The target was a putative bacterial acetyltransferase, possibly just one domain of it: MSQQPRIGVDDLTGPDILALLTAHLAEMRAHSPADSMHALDPGALRAPGVTVWSMRDATVLLGCGALKELDAEHGEIKSMRTAPGHTGRGVGAALLAHIINVAQDRGYRRLSLETGAAPYYAPAQRLYERHGFVRCPPFGEYIEDTHSMFFTLAL

The starting design was a 67-residue minibinder: QRFYLSADQMDELIERMERVAQRMLRREAGGHHDKDDDDDDDDDEEEREYRDFMPILLALLSARPFQ

In silico complex, binder last:
């Protein structure tokens, strides 16, 4: 009761955020084909167009979300994840609302995202729809994939 | 310009990242663990691995968005 959770830019130096993002990657890998290939772009290694926010109750990590700049007017939401044991507490909604505000402040005209099509992802799809996101075709370098759904929001 | 990781290379990298992250989390949870005064080399190696892993992790997450 003494503190409210806070959202801030994560400096990516803590083992908790490393663990959360690694678990996120592991889940992505677990749902990928056994013979899949994963591109690693050297320009992305420093990720100058990617910002990560974390939501914390004091020092306890509740979740994270990221925003990648696709171009001067278009951002991509990525890596939205609630920490284990903290689901159902509005963490995703708070992070999403925060990232939308940041995108507006940056002057972006559009936010887009990719998410899973399986029923497991239905809560995330509803979260995006409640914030005005609508279905869209693949964007950027994405191609049509029966395992993926794409959403977009005009700002 | 791009480099590609096979599924096996991804699995190995994820396992290494998980080990480093969990070890560091245990150390923080235990405070200053006083089990061994000679842990300086392990701490330095862990920090270097962390420093190397985070950009790679972000690049891999950027290539295939989640959610």
């Amino acid at each position: 009761m003494s503190q409210q959770p806070r959202i801030g830019v994560d400096d990516l130096t803590g083992p908790d955020i490393l663990a959360l993002l690694t678990a996120h990657l592991a889940e992505m890998r677990a749902h990928s084909p056994a013979d899949s290939m994963h591109a690693l772009d050297p320009g992305a290694l420093r990720a100058p167009g990617v910002t990560v926010w974390s939501m914390r109750d004091a020092t306890v990590l509740l979740g994270c979300g990221a925003l990648k700049e696709l171009d001067a007017e278009h951002g991509e939401i990525k890596s939205m994840r609630t920490a284990p044991g903290h689901t159902g507490r509005g963490v995703g909604a708070a992070l999403l609302a925060h990232i939308i505000n940041v995108a507006q402040d940056r002057g972006y005209r559009r936010l887009s995202l990719e998410t899973g099509a399986a029923p497991y992802y239905a809560p995330a799809q509803r979260l995006y729809e409640r914030h005005g996101f609508v279905r869209c075709p693949p964007f950027g370098e994405y191609i049509e994939d029966t395992h993926s759904m794409f959403f977009t929001l005009a700002l | 310009q791009r480099f590609y990781l096979s599924a096996d290379q991804m699995d190995e990298l994820i396992e290494r990242m998980e080990r480093v992250a969990q070890r560091m989390l245990r150390r923080e949870a235990g405070g200053h663990h006083d089990k061994d005064d000679d842990d300086d080399d392990d701490d330095d190696e862990e920090e270097r691995e962390y420093r190397d892993f985070m950009p790679i992790l972000l690049a891999l997450l950027s290539a295939r968005p989640f959610q």

Let's begin with the site. The binder's short strand paired with the target's strand around His38 and Leu40. Its two helices lay against the target's helical stretch from Pro15 to Arg29, and its tail approached target Glu114. Every structure and outcome here was computed, and none was measured. Throughout, edited residues are the binder's, and the partners they touch are the target's.

## Variant 1

We start with Ala7 to Tyr and Ser62 to Gln. Ala7 shared a backbone hydrogen bond with target Ser36, while Ser62 grazed Val50, Lys68 and Lys78. Binding was evaluated, and the pair was predicted to hurt it badly. No reliable pose emerged, leaving no contacts to explain why.

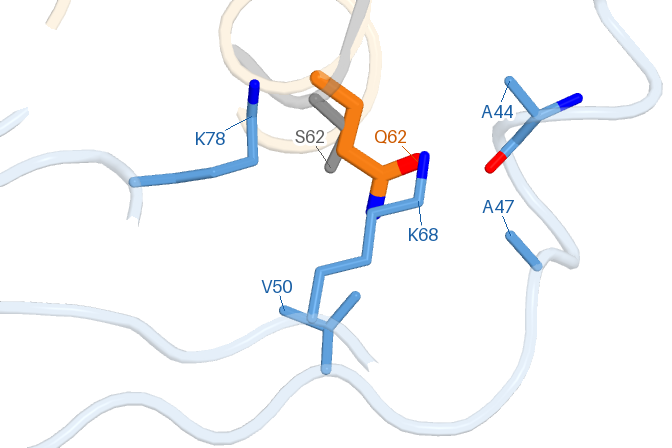
Ser62 to Gln near target Val50, Lys68 and Lys78, with the old side chain gray, the new one orange and the target blue. Dashes in these pictures mark polar contacts in a single prediction; only those that persist from model to model count as bonds in the text.

## Variant 2

Next came Glu28 to Phe and Leu57 to Phe. Glu28 rested on target Pro15, and Leu57 on Leu21, Thr22 and Leu25. The computed guess was much weaker binding. The binder could not be placed confidently. Perhaps a ring crowded position 57, though either edit could have been responsible.

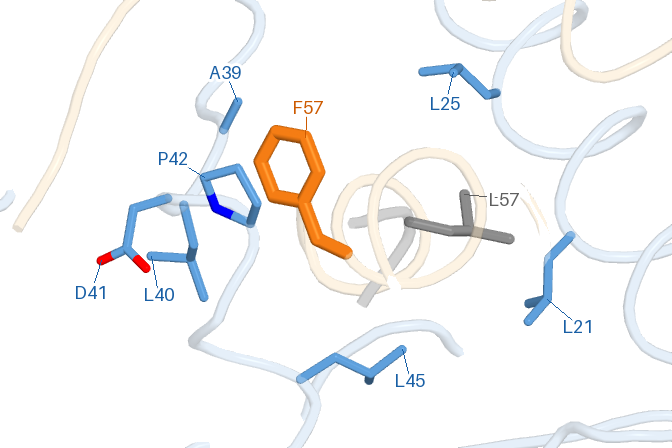
Leu57 to Phe near target Leu21, Leu25 and Leu40.

## Variant 3

This variant combined Ala7 to Arg, Glu28 to Asp, Leu60 to Met and Leu61 to Ile. Ala7 bonded to target Ser36, Glu28 touched Pro15, and both leucines met Leu25, with Leu61 also bonding to Lys78. These edits rendered the binder far less potent in the prediction. Arg7 brought its positive charge close to target Arg29, and Ile61 lost His24 and the Lys78 bond. Repulsion and poorer fit may both have contributed.

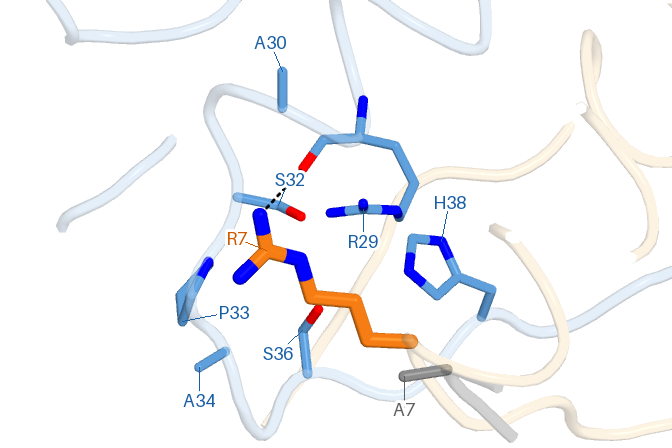
Ala7 to Arg near target Arg29, Ala34 and Ser36.

## Variant 4

Now take Leu5 to Ala and Ala21 to Val. Leu5 paired through its backbone with target His38, and Ala21 sat against Leu18 and Ala19. On evaluation, predicted binding suffered greatly. Without a trustworthy pose, the cause stayed open.

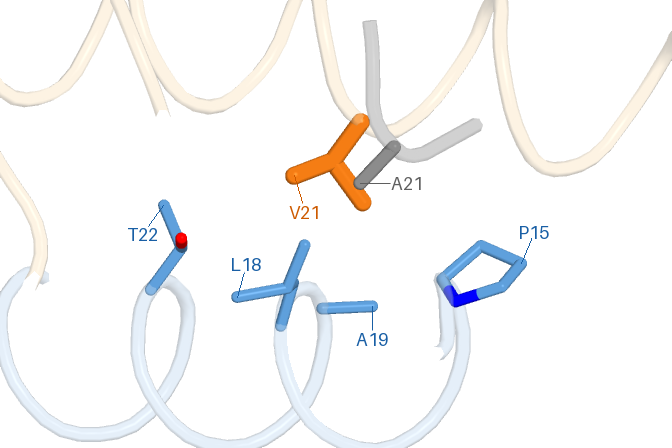
Ala21 to Val near target Leu18, Ala19 and Thr22.

## Variant 5

Here Leu5 to Ser came with Glu18 to Leu. The old residues met target His38 and Thr22, respectively. The model's guess was a steep weakening of binding. Again it found no convincing arrangement, so I cannot separate the edits.

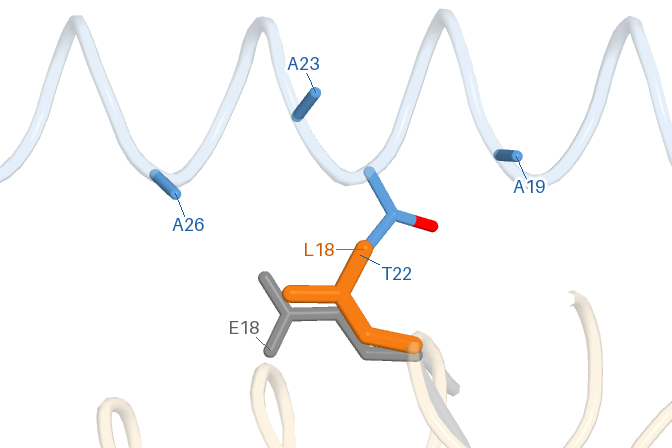
Glu18 to Leu near target Ala19, Thr22 and Ala26.

## Variant 6

The edits were Leu25 to Phe, Ser62 to Met, Arg64 to Asn and Gln67 to Asn. Binder Leu25 lay on target Pro15 and Asp16. Ser62 and Arg64 only brushed the target, and Gln67 had no lasting partner. Together, the edits made the binder more potent by prediction, and all were carried forward as the running best.

Look at what the tail gained. Asn64 hydrogen-bonded to target Ala39 and Lys78, and Asn67 to Ser79 and Glu114, largely through backbone atoms. Met62 packed against Val50, Lys68 and Lys78, while Phe25 kept its predecessor's partners. Anchoring a loosely engaged end probably helped, although no edit was tested alone.

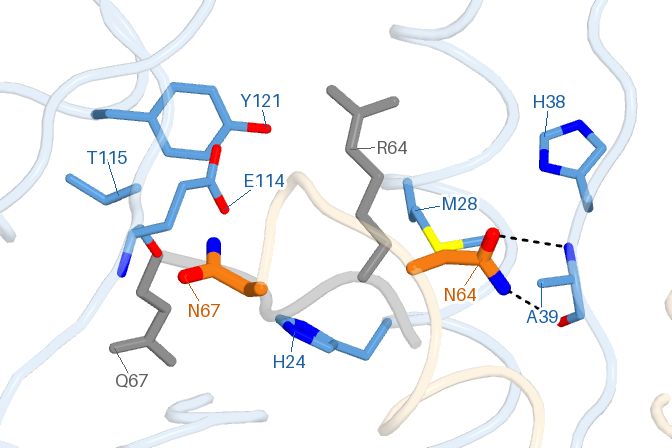
Gln67 to Asn and Arg64 to Asn near target His24, Ala39 and Glu114, with the old binder laid onto the new pose.

## Variant 7

Then came Phe3 to Gln, Leu5 to Ala, Leu61 to Phe and Asn64 to Arg. Phe3 and Leu5 paired with the target strand, Leu61 met Leu21, His24 and Leu25, and Asn64 bonded to Ala39 and Lys78. Evaluation predicted a heavy loss of binding. No dependable pose resulted, possibly because several anchors changed at once.

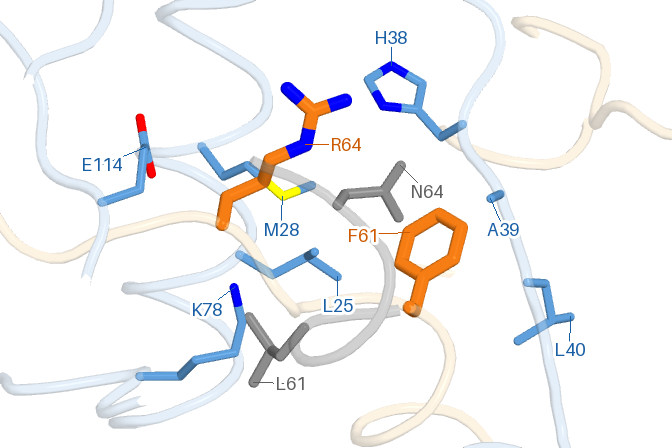
Asn64 to Arg and Leu61 to Phe near target Leu25, Ala39 and Lys78, with the variant laid onto the earlier design's pose.

## Variant 8

Consider Leu5 to Tyr with Leu58 to Gln. Leu5 bonded to target His38, and Leu58 touched Leu45. The computed expectation was weaker binding. Tyr5 kept the bond and added Leu40, while Gln58 lay against Leu12 instead. A polar amide may have suited those greasy neighbours poorly.

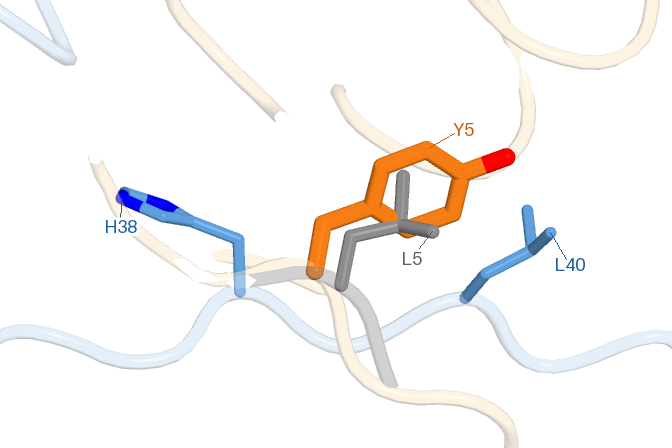
Leu5 to Tyr beside target His38 and Leu40.

## Variant 9

This variant paired Glu28 to Asp with Met54 to Arg. Glu28 touched target Pro15, and Met54 covered Leu12 and Leu18. The pair left the binder less potent in the model. Asp28 still reached Pro15, but Arg54 lost Leu18, and binder Leu57 lost Thr22. Putting a charge on a hydrophobic patch was a plausible cost.

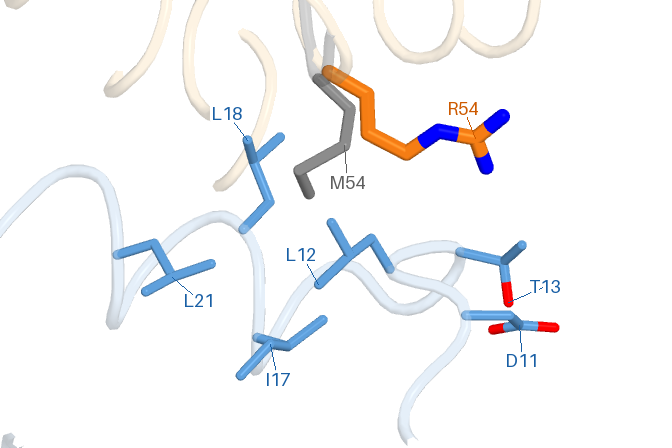
Met54 to Arg near target Leu12, Ile17 and Leu18.

## Variant 10

Leu5 to Ser returned, now with Pro55 to Tyr. Leu5 paired with target His38, and Pro55 skimmed Leu45. When evaluated, these edits neither helped nor hurt predicted binding appreciably, and the running best stayed.

Tyr55 only grazed Leu45 and Arg46. The strand lost its bonds to His38 and Leu40, but the binder's helices picked up Arg29, Ala19 and Ile17, perhaps compensating. So serine at position 5 could be tolerated, at least in this setting.

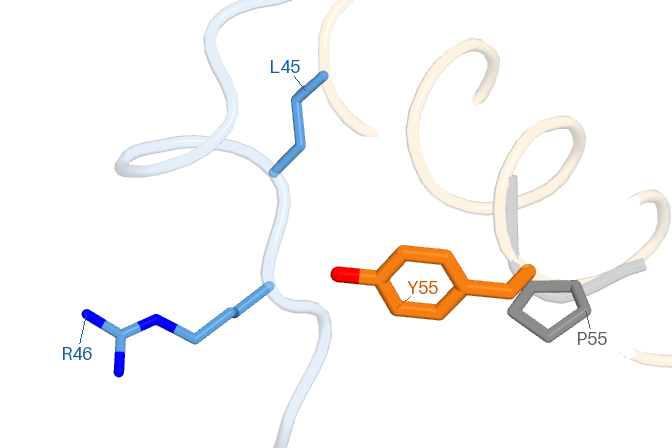
Pro55 to Tyr near target Leu45 and Arg46.

## Variant 11

Next were Phe3 to Leu, Ala21 to Leu, Glu28 to Val and Asn67 to Tyr. Phe3 met target Leu40 and Pro42, Ala21 met Leu18 and Ala19, Glu28 touched Pro15, and Asn67 bonded to Ser79 and Glu114. The model's guess was that binding weakened. Leu21 added Thr22, but Leu3 lost Pro42, Val28 hardly reached Pro15, and Tyr67 found no stable partner. Releasing the tail's tip may have mattered.

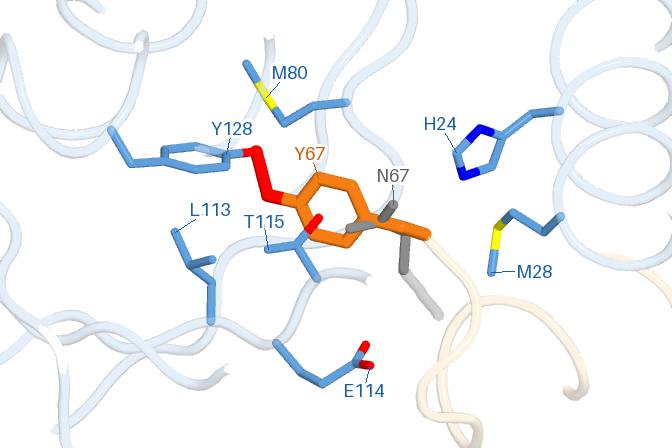
Asn67 to Tyr near target His24, Met80 and Glu114.

## Variant 12

Here we had Gln1 to Leu, Leu5 to Met, Met17 to His and Ala59 to His. Gln1 brushed target Leu40 and Pro42, and the others met His38, Thr22 and Leu45, respectively. The set rendered the binder far less potent, as predicted. No credible pose was available to show why.

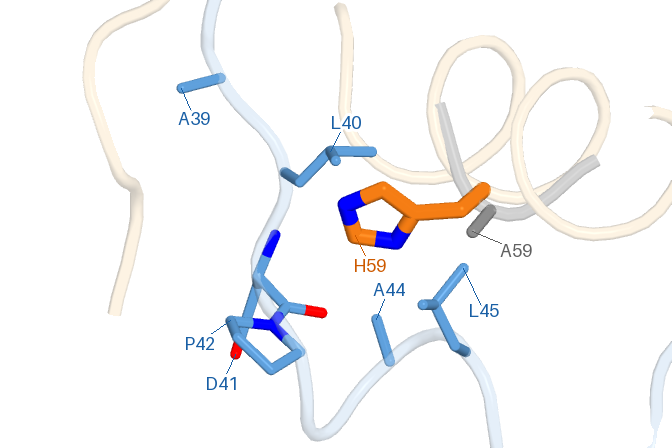
Ala59 to His near target Leu40, Ala44 and Leu45.

## Variant 13

Now consider Tyr50 to Leu and Phe66 to Gly. Tyr50 hydrogen-bonded to the target's backbone from Leu12 to Gly14 and packed there and on Leu18. Phe66 touched Met28 and His147, and its backbone bonded to Glu114. Binding was evaluated, and the pair was predicted to help. Both edits entered the running best.

Leu50 kept only Thr13 and Leu18, Gly66 kept the Glu114 bond, and binder Phe25 gained Ala19. The edited positions made fewer contacts, so contacts alone don't explain this. Glycine's flexibility may have let the tail settle, as Asn67 now bonded to Ser79, Met80 and Tyr128.

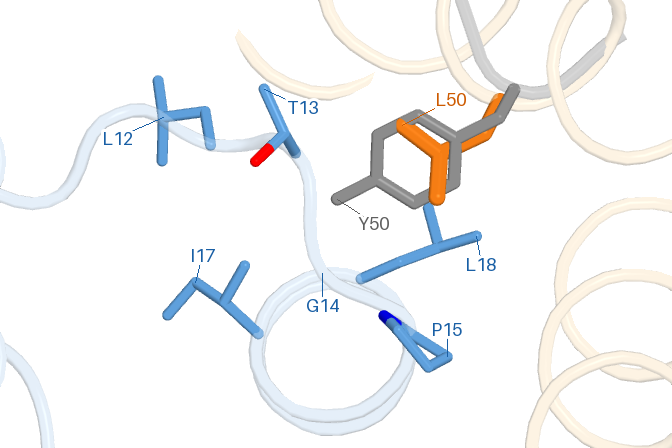
Tyr50 to Leu near target Leu12, Thr13 and Leu18.

## Variant 14

The edits here were Phe25 to Tyr and Leu57 to Glu. Phe25 covered target Pro15, Asp16 and Ala19, while Leu57 met Leu21, Thr22 and Leu25. The computed guess was drastically weaker binding, with no reliable pose. I suspect the carboxylate among leucines. Alongside variant 2, this hinted that position 57 was sensitive to both shape and polarity.

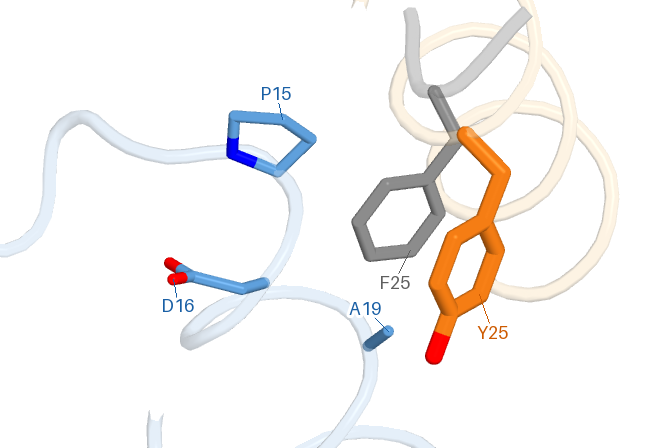
Phe25 to Tyr near target Pro15, Asp16 and Ala19, with the variant laid onto the earlier design's pose.

## Variant 15

This variant carried Phe3 to Leu, Leu5 to Ile, Ala21 to Glu and Leu50 to Ala. The first two positions paired with the target strand, Ala21 met Leu18 and Ala19, and Leu50 met Thr13 and Leu18. The edits made the binder less potent by prediction. Strand pairing survived and Glu21 hydrogen-bonded to Thr22, but Leu3 lost Pro42 and Ala50 scarcely reached Leu18. Lost hydrophobic cover may have outweighed the new bond.

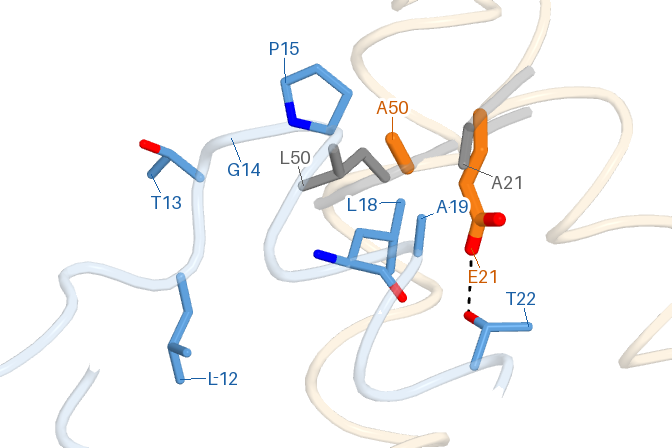
Ala21 to Glu and Leu50 to Ala near target Thr13, Leu18 and Thr22.

## Variant 16

Take Glu28 to Phe, Ala59 to Leu, Gly66 to Phe and Asn67 to Leu. Glu28 touched target Pro15, Ala59 touched Leu45, Gly66 bonded to Glu114, and Asn67 to Ser79, Met80 and Tyr128. Evaluation predicted severe harm to binding. Phe28 kept Pro15 and Leu59 added Leu40 and Asp41, but the tail moved, with Phe66 near Pro33 and Leu67 on Ala39. Its hydrogen bonds at both positions vanished, and the new packing apparently could not replace them.

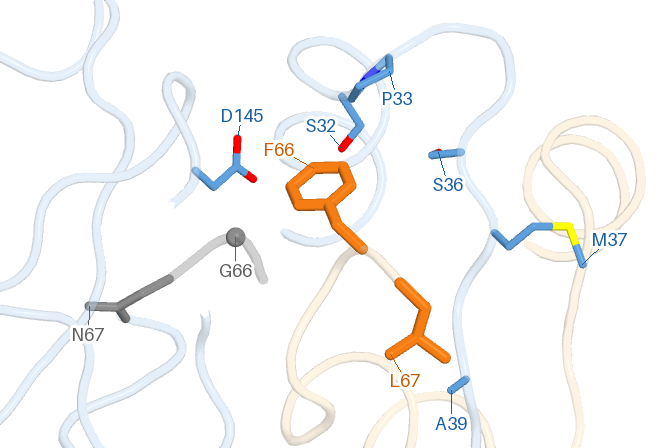
Asn67 to Leu and Gly66 to Phe near target Pro33, Ser36 and Ala39, with the old binder laid onto the new pose.

## Variant 17

Then came Tyr4 to His, Met10 to Leu, Met17 to Leu and Gly66 to Phe. Tyr4 lay on target Met37 and Ala39, Met10 on Leu25 and His38, and Met17 on Thr22, while Gly66 bonded to Glu114. The model's expectation was weaker binding. His4 made only glancing contact, Leu10 traded Leu25 for Arg29, and Leu17 kept Thr22. Phe66 touched Met28 but lost Glu114, and binder Asn67 lost its bonds to Ser79 and Met80. The ring may again have unsettled the tail.

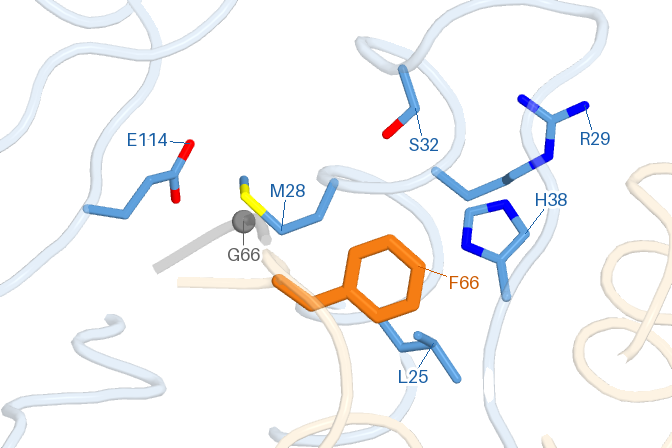
Gly66 to Phe near target Met28, His38 and Glu114.

## Variant 18

Here Phe3 to Leu accompanied Met24 to Tyr. Phe3 met target Leu40 and Pro42, and Met24 rested on Pro15. The pair rendered the binder less potent in the prediction. Both new residues kept those partners, but binder Ala21 lost Leu18 and Leu50 lost Thr13. A small shift of the helices was possible, though the cause remained unclear.

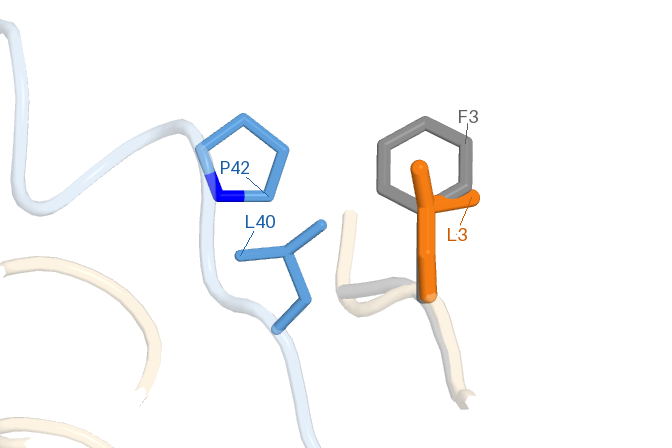
Phe3 to Leu beside target Leu40 and Pro42.

## What the predictions favored

The overall best was variant 13: QRFYLSADQMDELIERMERVAQRMFRREAGGHHDKDDDDDDDDDEEERELRDFMPILLALLMANPGN

It carried Leu25 to Phe, Tyr50 to Leu, Ser62 to Met, Arg64 to Asn, Phe66 to Gly and Gln67 to Asn. Its modelled interface was confident, and its predicted binding was far better than the start's.

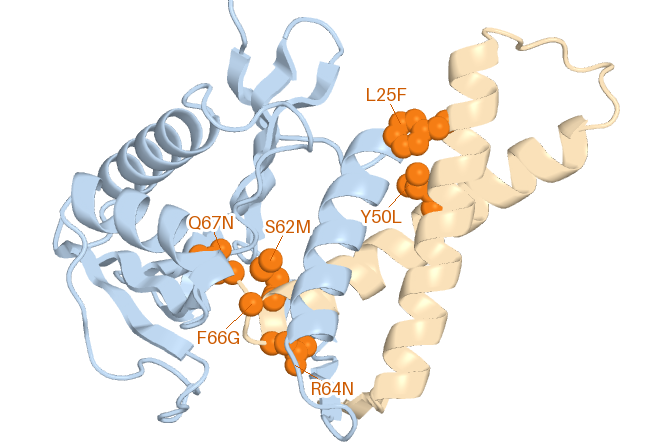
The whole final complex, with the target pale blue, the binder pale orange and side chains that differ from the start as orange spheres.

So what did this target want? Edits always came in groups, so these preferences are inferences. The predictions favored hydrophobic cover for the target's helical face: binder Phe25 over Pro15, Leu50 and Met54 over Leu18, and Leu57, Leu60 and Leu61 around target Leu25. Small alanines remained at binder positions 7, 21 and 59. Along the target strand, the best design used backbone pairing, with aromatic Phe3 and Tyr4 alongside, while binder Arg2 and Asp11 formed salt bridges with target Asp41 and Arg29.

At the tail, the predictions favored Met62 against target Val50 and the nearby lysines, short polar asparagines at 64 and 67, and glycine at 66. They argued against charges at binder positions 54 and 57, rings at 57 and 61, a positive charge beside target Arg29, and bulky replacements for the tail's hydrogen-bonding residues.